Student: The target is bacterial ferrous iron transport protein A: MNRLTNVKAGKRAVLVSIDGGRCAEMRLAEMGFLPGVEIQVINNSGIGPLTVNIKGTKMALGHGLARKILVKEEQQCLK
The starting antibody Fv is: VH: QVQLKESGPGILQPSQTLSLTCSFSGFSLSEDVGGVSWIRQPSGKGLEWLAHIYVEDDKYYNPSLKSRLKISKDTSNNQVFLKITSVDTADTATYYCVQGALGYWGQGTSVTVSS VL: DIVLTQSPGSLAVSLGQRATISCRASESLVRLGFKYMHWYQQKPGQPPKLLIYRASWSLSGIPDRFSGSGSRTDFTLTINPVEADDVATYYCQQDYNYPYTFGAGTKLEIK

Folding the sequences together gives this model.
Amino acid sequence: MNRLTNVKAGKRAVLVSIDGGRCAEMRLAEMGFLPGVEIQVINNSGIGPLTVNIKGTKMALGHGLARKILVKEEQQCLK
Amino acid sequence: QVQLKESGPGILQPSQTLSLTCSFSGFSLSEDVGGVSWIRQPSGKGLEWLAHIYVEDDKYYNPSLKSRLKISKDTSNNQVFLKITSVDTADTATYYCVQGALGYWGQGTSVTVSS
Amino acid sequence: DIVLTQSPGSLAVSLGQRATISCRASESLVRLGFKYMHWYQQKPGQPPKLLIYRASWSLSGIPDRFSGSGSRTDFTLTINPVEADDVATYYCQQDYNYPYTFGAGTKLEIK
Repeated sequence: MNRLTNVKAGKRAVLVSIDGGRCAEMRLAEMGFLPGVEIQVINNSGIGPLTVNIKGTKMALGHGLARKILVKEEQQCLK
Repeated sequence: QVQLKESGPGILQPSQTLSLTCSFSGFSLSEDVGGVSWIRQPSGKGLEWLAHIYVEDDKYYNPSLKSRLKISKDTSNNQVFLKITSVDTADTATYYCVQGALGYWGQGTSVTVSS
Repeated sequence: DIVLTQSPGSLAVSLGQRATISCRASESLVRLGFKYMHWYQQKPGQPPKLLIYRASWSLSGIPDRFSGSGSRTDFTLTINPVEADDVATYYCQQDYNYPYTFGAGTKLEIK
């Protein structure tokens, strides 16, 4: 399990939970960050906003919100 | 590489204040926003959550002990503290500090309140 | 306070068989699709170890024979097949509401 901010660009991950309180949970849920959703990380410099793709929607996600998202990286190359 | 270590007095007398320190490495509260909890376990018994603190200083307490509990932190030194006032023998337990959502536990510190 | 009722309190299982541990919550632990239920393993003299996060997610390094399922108020930890290393006490825990609470534990033994 990893924070979204630690997922390298080009990787995909499945959203497991949001950790950072009820307000952060609701705010991120309204943006489409729900359990089991696949997140593709497009850009991650490590210190600024992430660019991600969720169900075909590309968005910028601030580092402060992104670090509250816990994910499990998909092991797609193990098929 | 995440490590947590609890320290405390070992033995207290009733009515004293129990002071516990959690020292940790491999993460900081500013980077790992899940915070730190304190949990206790009397010998041979179950687990009881006591308190949680977040980096933004939001604090939550078990209501059954709330008037006796104070949690605080020192972010720059990677420490979290718990005080329990007016202890009695029911407070005898192993005390653990636990890193937020990822569930890394310290080894625990044994505290005995003897009459 | 949310009460978590584990059953059975103890069980004895032959090596290679399936063990099933139940945790029932006094109210639903689901919010916005998130399941606020976790499973821990504790061996004597050791701190608890997180096995299953958010009802069904195994942590890195946890054998595939551990799995979690369930929703709302009824949750299950399954160990299949049981191995000698699995002798321990298992706890469920909720972080849906404060105070966070644990089940009373289920002690697993080998027949």
Every structure here, and every gain, loss or lack of change, is computed rather than measured.

Numbering sequentially along each chain, VL Gly33 grazes target Pro35, while VL Phe34 rests against target Leu15, Ser17, Ile18, Glu25, Leu34 and Pro35. Characterise the binding outcome of VL G33N+F34M.

Tutor: Greatly impaired binding is predicted, with no reliable pose. Losing the aromatic ring or glycine's flexibility could be responsible. The starting design remains the baseline.

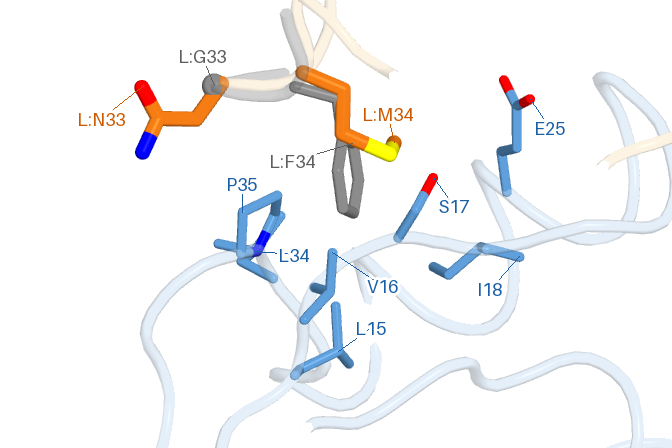
VL G33N+F34M near target Ile18, Leu34 and Pro35, with old side chains gray, new ones orange and target residues blue. These views use one predicted model apiece and draw its polar contacts as dashes; some don't hold up in repeat predictions, and the text doesn't count them.

Student: VH Gly100 has no stable target contact, and VL Leu59 brushes target Met1. Say we introduce VH G100N + VL L59Q. Gain, loss or no real change?

Tutor: A predicted gain, making this the baseline. Neither position changes its contacts. Elsewhere, a backbone hydrogen bond forms between VL Tyr96 and target Arg22, and one between VH Ser30 and target Arg67 disappears. That trade doesn't explain the gain, and neither mutation can be credited alone.

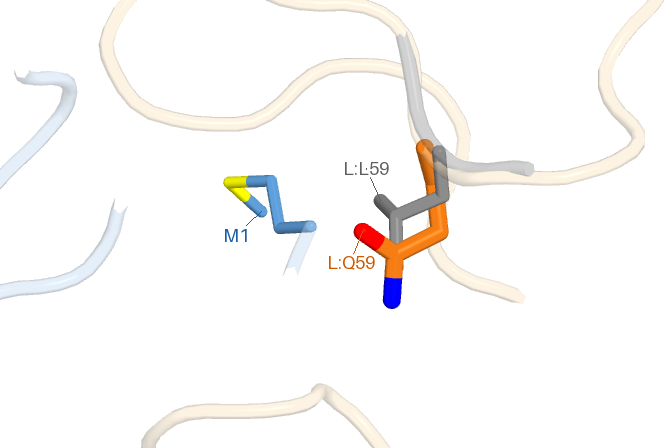
VL L59Q beside target Met1.

Student: VH Ala101 lightly contacts target Arg3, Asp19 and Leu70. Does VH A101M bind more tightly or more loosely than the baseline?

Tutor: Neither; it is predicted to bind about as well, so alanine stays. Methionine packs against all three plus target Lys68, but the cost of ordering its flexible chain may cancel the benefit.

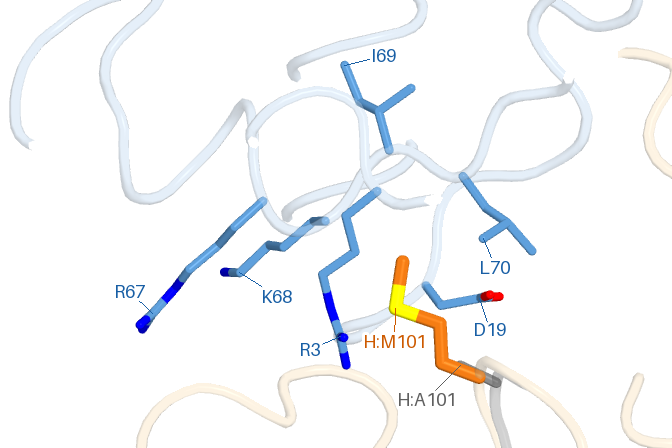
VH A101M among target Arg3, Asp19, Lys68 and Leu70.

Student: VL Arg31 forms a salt bridge with target Glu25 and lies against target Arg22 despite their like charges. VL Arg54 rests on target Val16 and Ser17. Does binding get worse or better with VL R31G+R54N?

Tutor: Far worse, by prediction, and both arginines stay. No dependable pose emerges. Both replacements shorten the side chain, and glycine cannot keep the salt bridge, but this variant can't separate their effects.

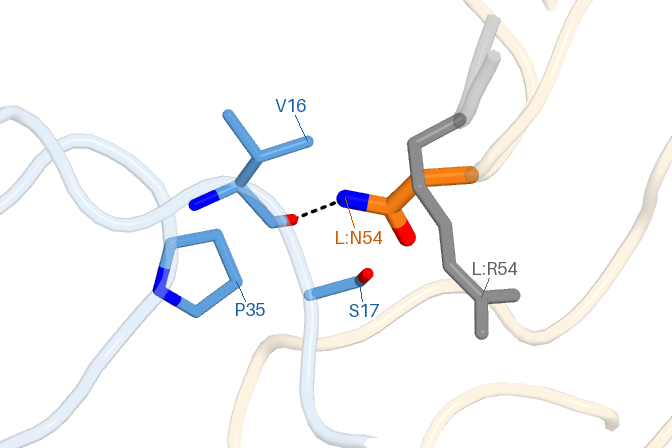
VL R54N near target Val16 and Ser17.

Student: VL Phe34 covers the patch around target Leu15, Ile18, Leu34 and Pro35. Assess whether VL F34R is likely to gain or lose affinity.

Tutor: It is expected to lose a great deal, and is dropped. The binder has no convincing placement. Even with target Glu25 nearby, this largely hydrophobic patch probably suits an aromatic ring better than a charge that must shed water.

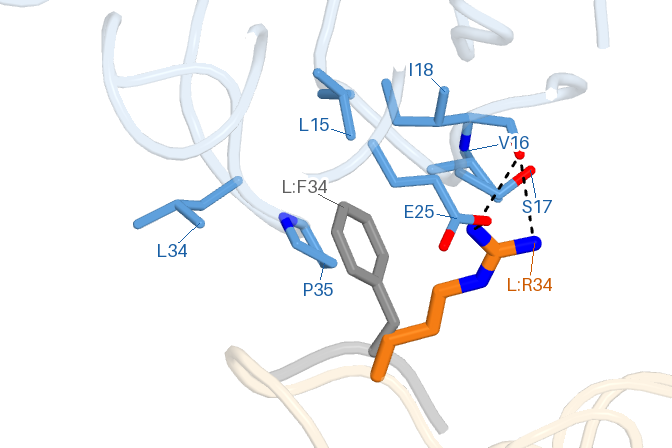
VL F34R among target Leu15, Ile18, Glu25, Leu34 and Pro35.

Student: VL Ser58 just reaches target Lys72. Characterise the outcome of VL S58F.

Tutor: Impaired binding is predicted, so serine stays. Phenylalanine makes the same marginal contact, leaving the loss unexplained. Perhaps its ring finds nowhere to bury itself.

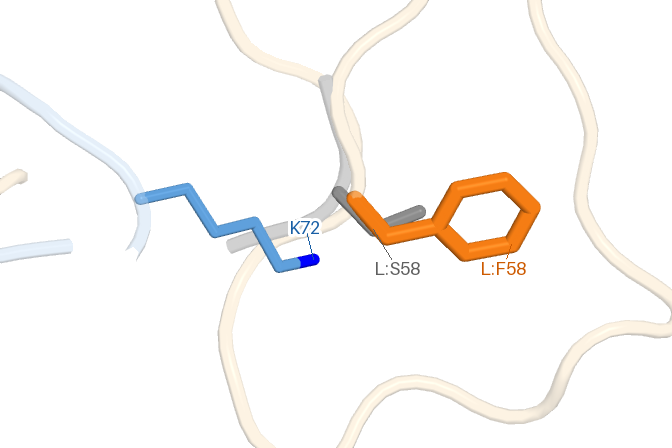
VL S58F beside target Lys72.

Student: Say we introduce VL R31I, replacing the arginine that contacts target Arg22 and Glu25. Gain, loss or no real change?

Tutor: A large predicted loss, with no trustworthy pose, so the baseline holds. Removing the repulsion with Arg22 apparently cannot repay losing arginine's reach and salt bridge. Losing Arg31 could likewise account for VL R31G+R54N.

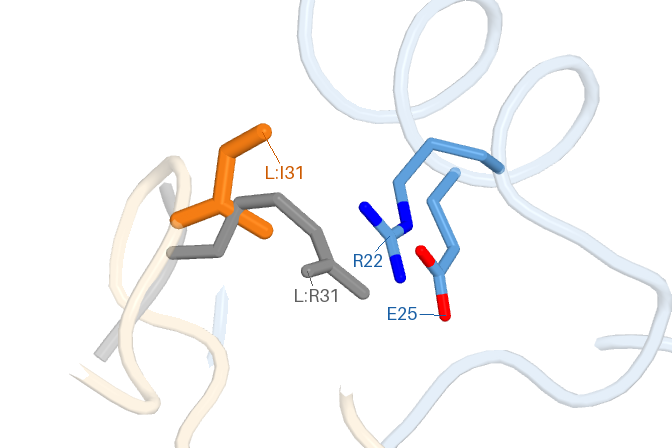
VL R31I near target Arg22 and Glu25.

Student: VL Arg54 lies on the target strand at Val16 and Ser17. Does VL R54T bind more tightly or more loosely?

Tutor: Neither; modelled binding is about the same, and arginine is retained. Threonine keeps only the Val16 contact. VH Asp32 and Val33 gain backbone hydrogen bonds to target Arg3, and VH Glu56 gains a salt bridge to target Arg67, while Val33 leaves target Arg67 and Lys68. Arg54 seems replaceable, though those shifts may be compensating.

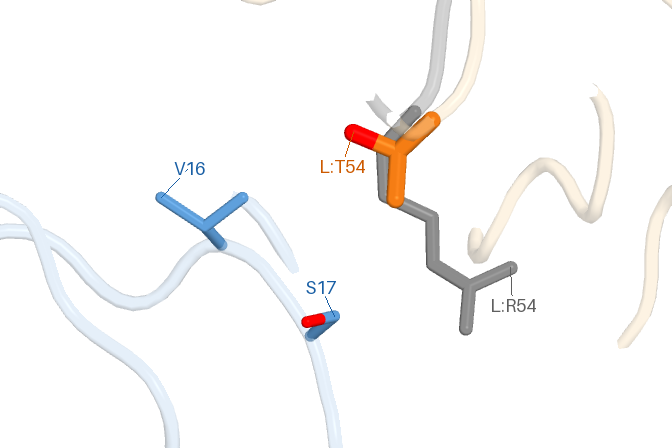
VL R54T beside target Val16 and Ser17.

Student: VL Tyr36 hydrogen-bonds to target Glu25. Does binding get worse or better with VL Y36K?

Tutor: Better, the prediction says, and this becomes the baseline. Lysine forms a salt bridge with Glu25, and VL Arg54 gains a hydrogen bond to target Ser17. A positive charge probably complements this helix's glutamate better than a neutral hydroxyl does.

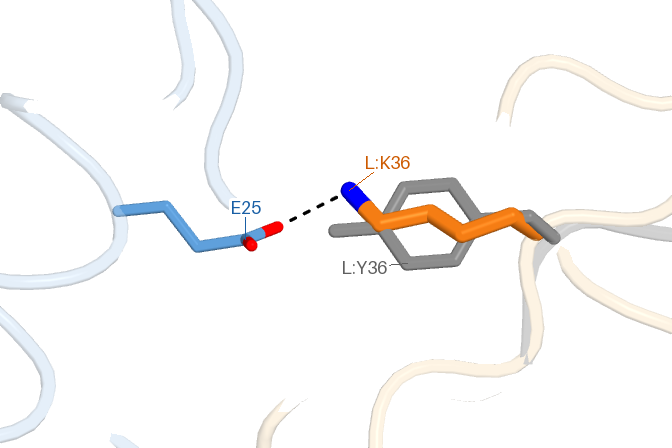
VL Y36K beside target Glu25.

Student: VH Gly34 skims target Asp19. Assess whether VH G34L is likely to gain or lose affinity.

Tutor: It is expected to gain, and is carried forward. Leucine settles against target Arg3 and Arg67, plausibly using the hydrocarbon stretches of their side chains. VH Glu31 gains a hydrogen bond to target His63, and VH Asp32 and Val33 gain backbone ones to Arg3. Together these seem to outweigh losing Asp32's salt bridge to Arg3 and Val33's packing against target Arg67 and Lys68.

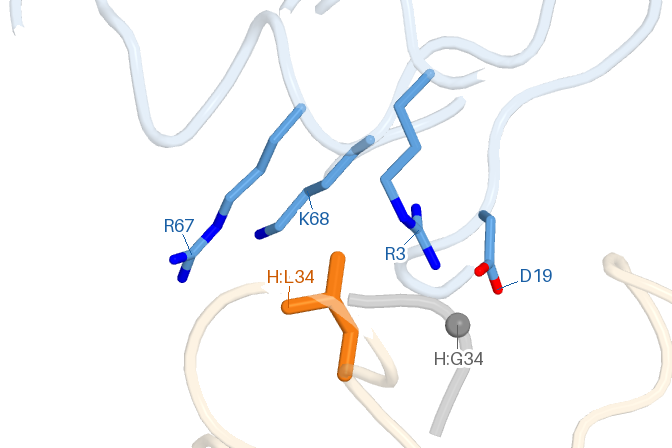
VH G34L near target Arg3, Asp19 and Arg67, with the old binder laid onto the new pose.

Student: That leucine now rests against target Arg3 and Arg67. Characterise the outcome of VH L34K.

Tutor: Severely impaired binding is predicted, so leucine stays. Lysine lies against target Asp19 instead, possibly repelled by the arginines. VH Glu31 loses its bonds to target His63 and Arg67, and VH Val33 its bond to Arg3, although VL Tyr53 gains contact with target Leu70.

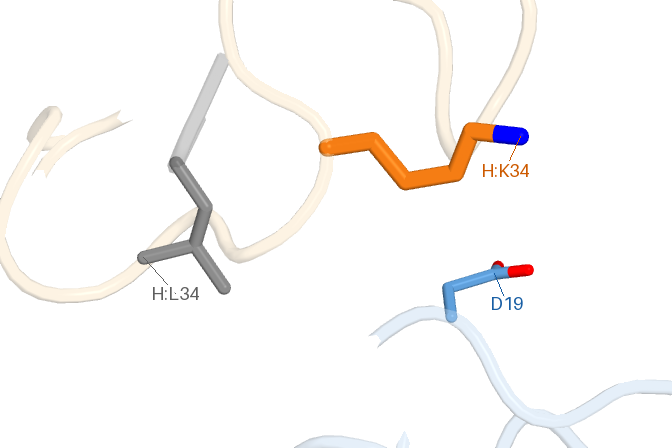
VH L34K near target Asp19, with the old binder laid onto the new pose.

Student: VL Lys36 pairs with target Glu25. Say we introduce VL K36P. Gain, loss or no real change?

Tutor: A predicted loss, so lysine stays. Proline makes no lasting target contact. VL Leu32 leaves target Glu25 and Met26, and VL Tyr53 loses its hydrogen bond to target Ser17, while VH Leu102 picks up target Leu70. The missing salt bridge probably matters, and proline may also distort the loop.

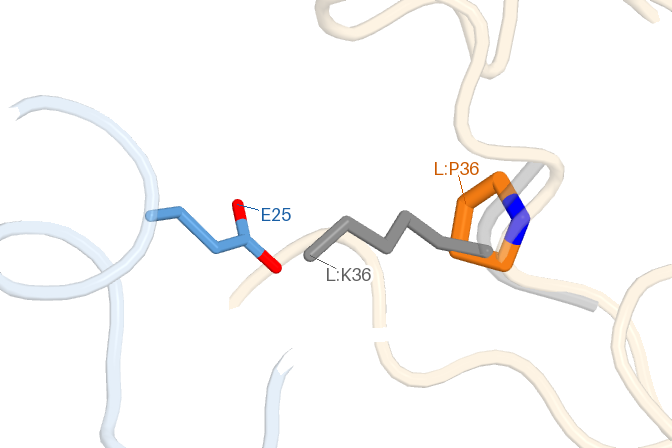
VL K36P near target Glu25.

Student: VL Gly33 only grazes target Pro35. Does VL G33P bind more tightly or more loosely?

Tutor: Far more loosely in the prediction, so glycine stays. Proline packs against target Leu34 and Pro35, and VH Leu102 against target Leu70. However, VL Leu32 loses target Glu25 and Met26, and VL Phe34 loses target Leu15. Glycine may permit a backbone shape that positions both neighbours.

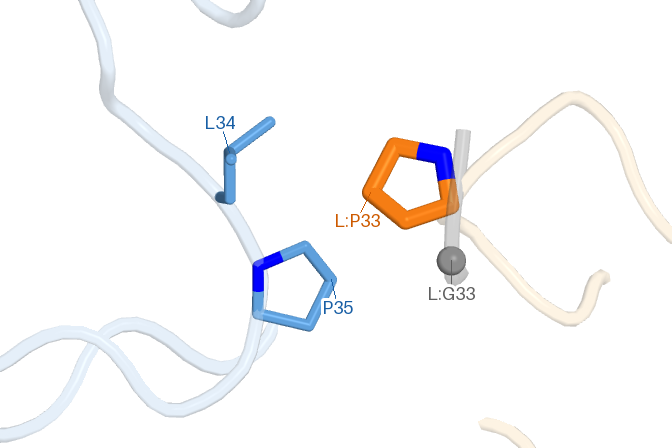
VL G33P beside target Leu34 and Pro35.

Student: VH Tyr54 covers target Gly20 and Gly21. VL Arg31 still lies against target Arg22, now without the Glu25 salt bridge. Does binding get worse or better with VH Y54E + VL R31K?

Tutor: Worse, as computed, and neither is kept. Glutamate only brushes Gly20, and lysine only Glu25. Flat aromatic and guanidinium groups may pack better here, though either mutation could drive the loss.

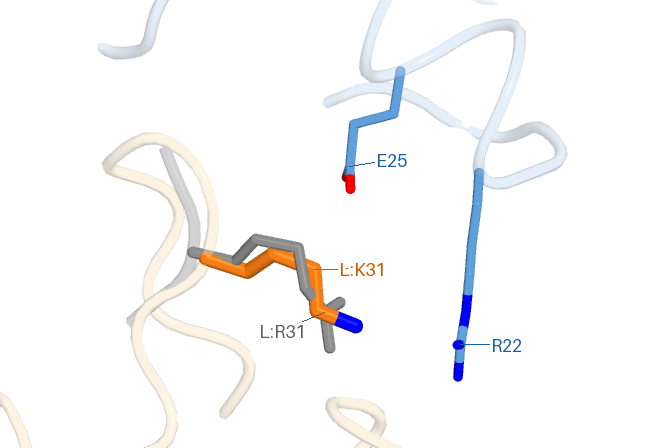
VL R31K near target Arg22 and Glu25.

Student: VH Val55 has slight contact with target Arg67, and VL Trp57 spans target Val14, Val16 and Lys72. Assess whether VH V55S + VL W57G is likely to gain or lose affinity.

Tutor: It is expected to lose heavily, and is dropped. Serine hydrogen-bonds to Arg67 and VH Leu102 reaches target Leu70, but glycine holds no stable contact. VH Ser30 and Glu31 lose their bonds to Arg67, and VH Val33 its bond to target Arg3. Uncovering the valines is a plausible cause, though W57G isn't tested alone.

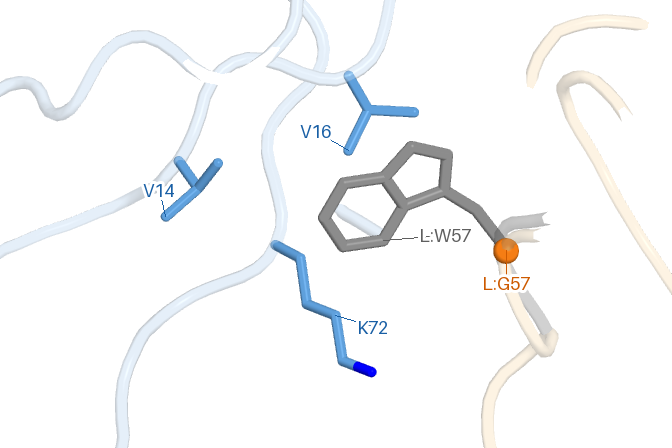
VL W57G near target Val14, Val16 and Lys72.

Student: Which design comes out best overall?

Tutor: The one carrying VH G34L+G100N and VL Y36K+L59Q. It has a confidently modelled interface and is predicted to bind far better than the start: VH: QVQLKESGPGILQPSQTLSLTCSFSGFSLSEDVLGVSWIRQPSGKGLEWLAHIYVEDDKYYNPSLKSRLKISKDTSNNQVFLKITSVDTADTATYYCVQNALGYWGQGTSVTVSS VL: DIVLTQSPGSLAVSLGQRATISCRASESLVRLGFKKMHWYQQKPGQPPKLLIYRASWSQSGIPDRFSGSGSRTDFTLTINPVEADDVATYYCQQDYNYPYTFGAGTKLEIK

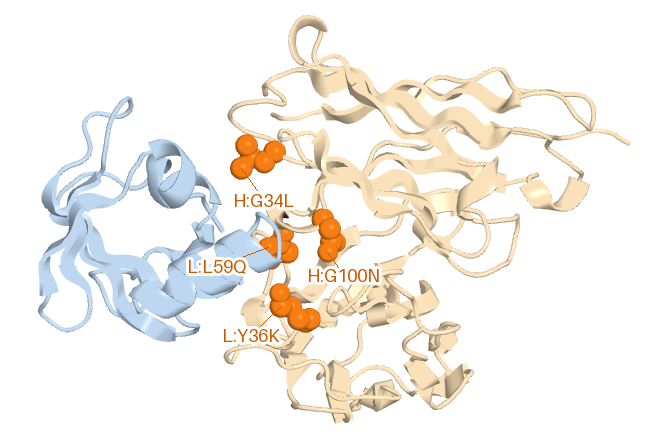
The final complex, with the target pale blue, the binder pale orange and side chains that differ from the start as orange spheres.

Student: What does this target want from a binder?

Tutor: The predictions favor aromatic cover for its hydrophobic patches, from VL Phe34 and probably VL Trp57. Around target Arg22 and Glu25, they favor long, positive side chains, VL Arg31 and Lys36. Against target Arg3 and Arg67 they favor uncharged VH Leu34, while acidic VH Glu31 and Glu56 pair with target Arg67 and Lys68. VH Asn100 and VL Gln59 are supported only as a pair.

They disfavor positive charge at position 34 of either VH or VL, proline at VL 33 or 36, and a bulky ring at VL 58. Extra contact alone does not ensure a predicted gain, especially when neighbouring residues lose theirs.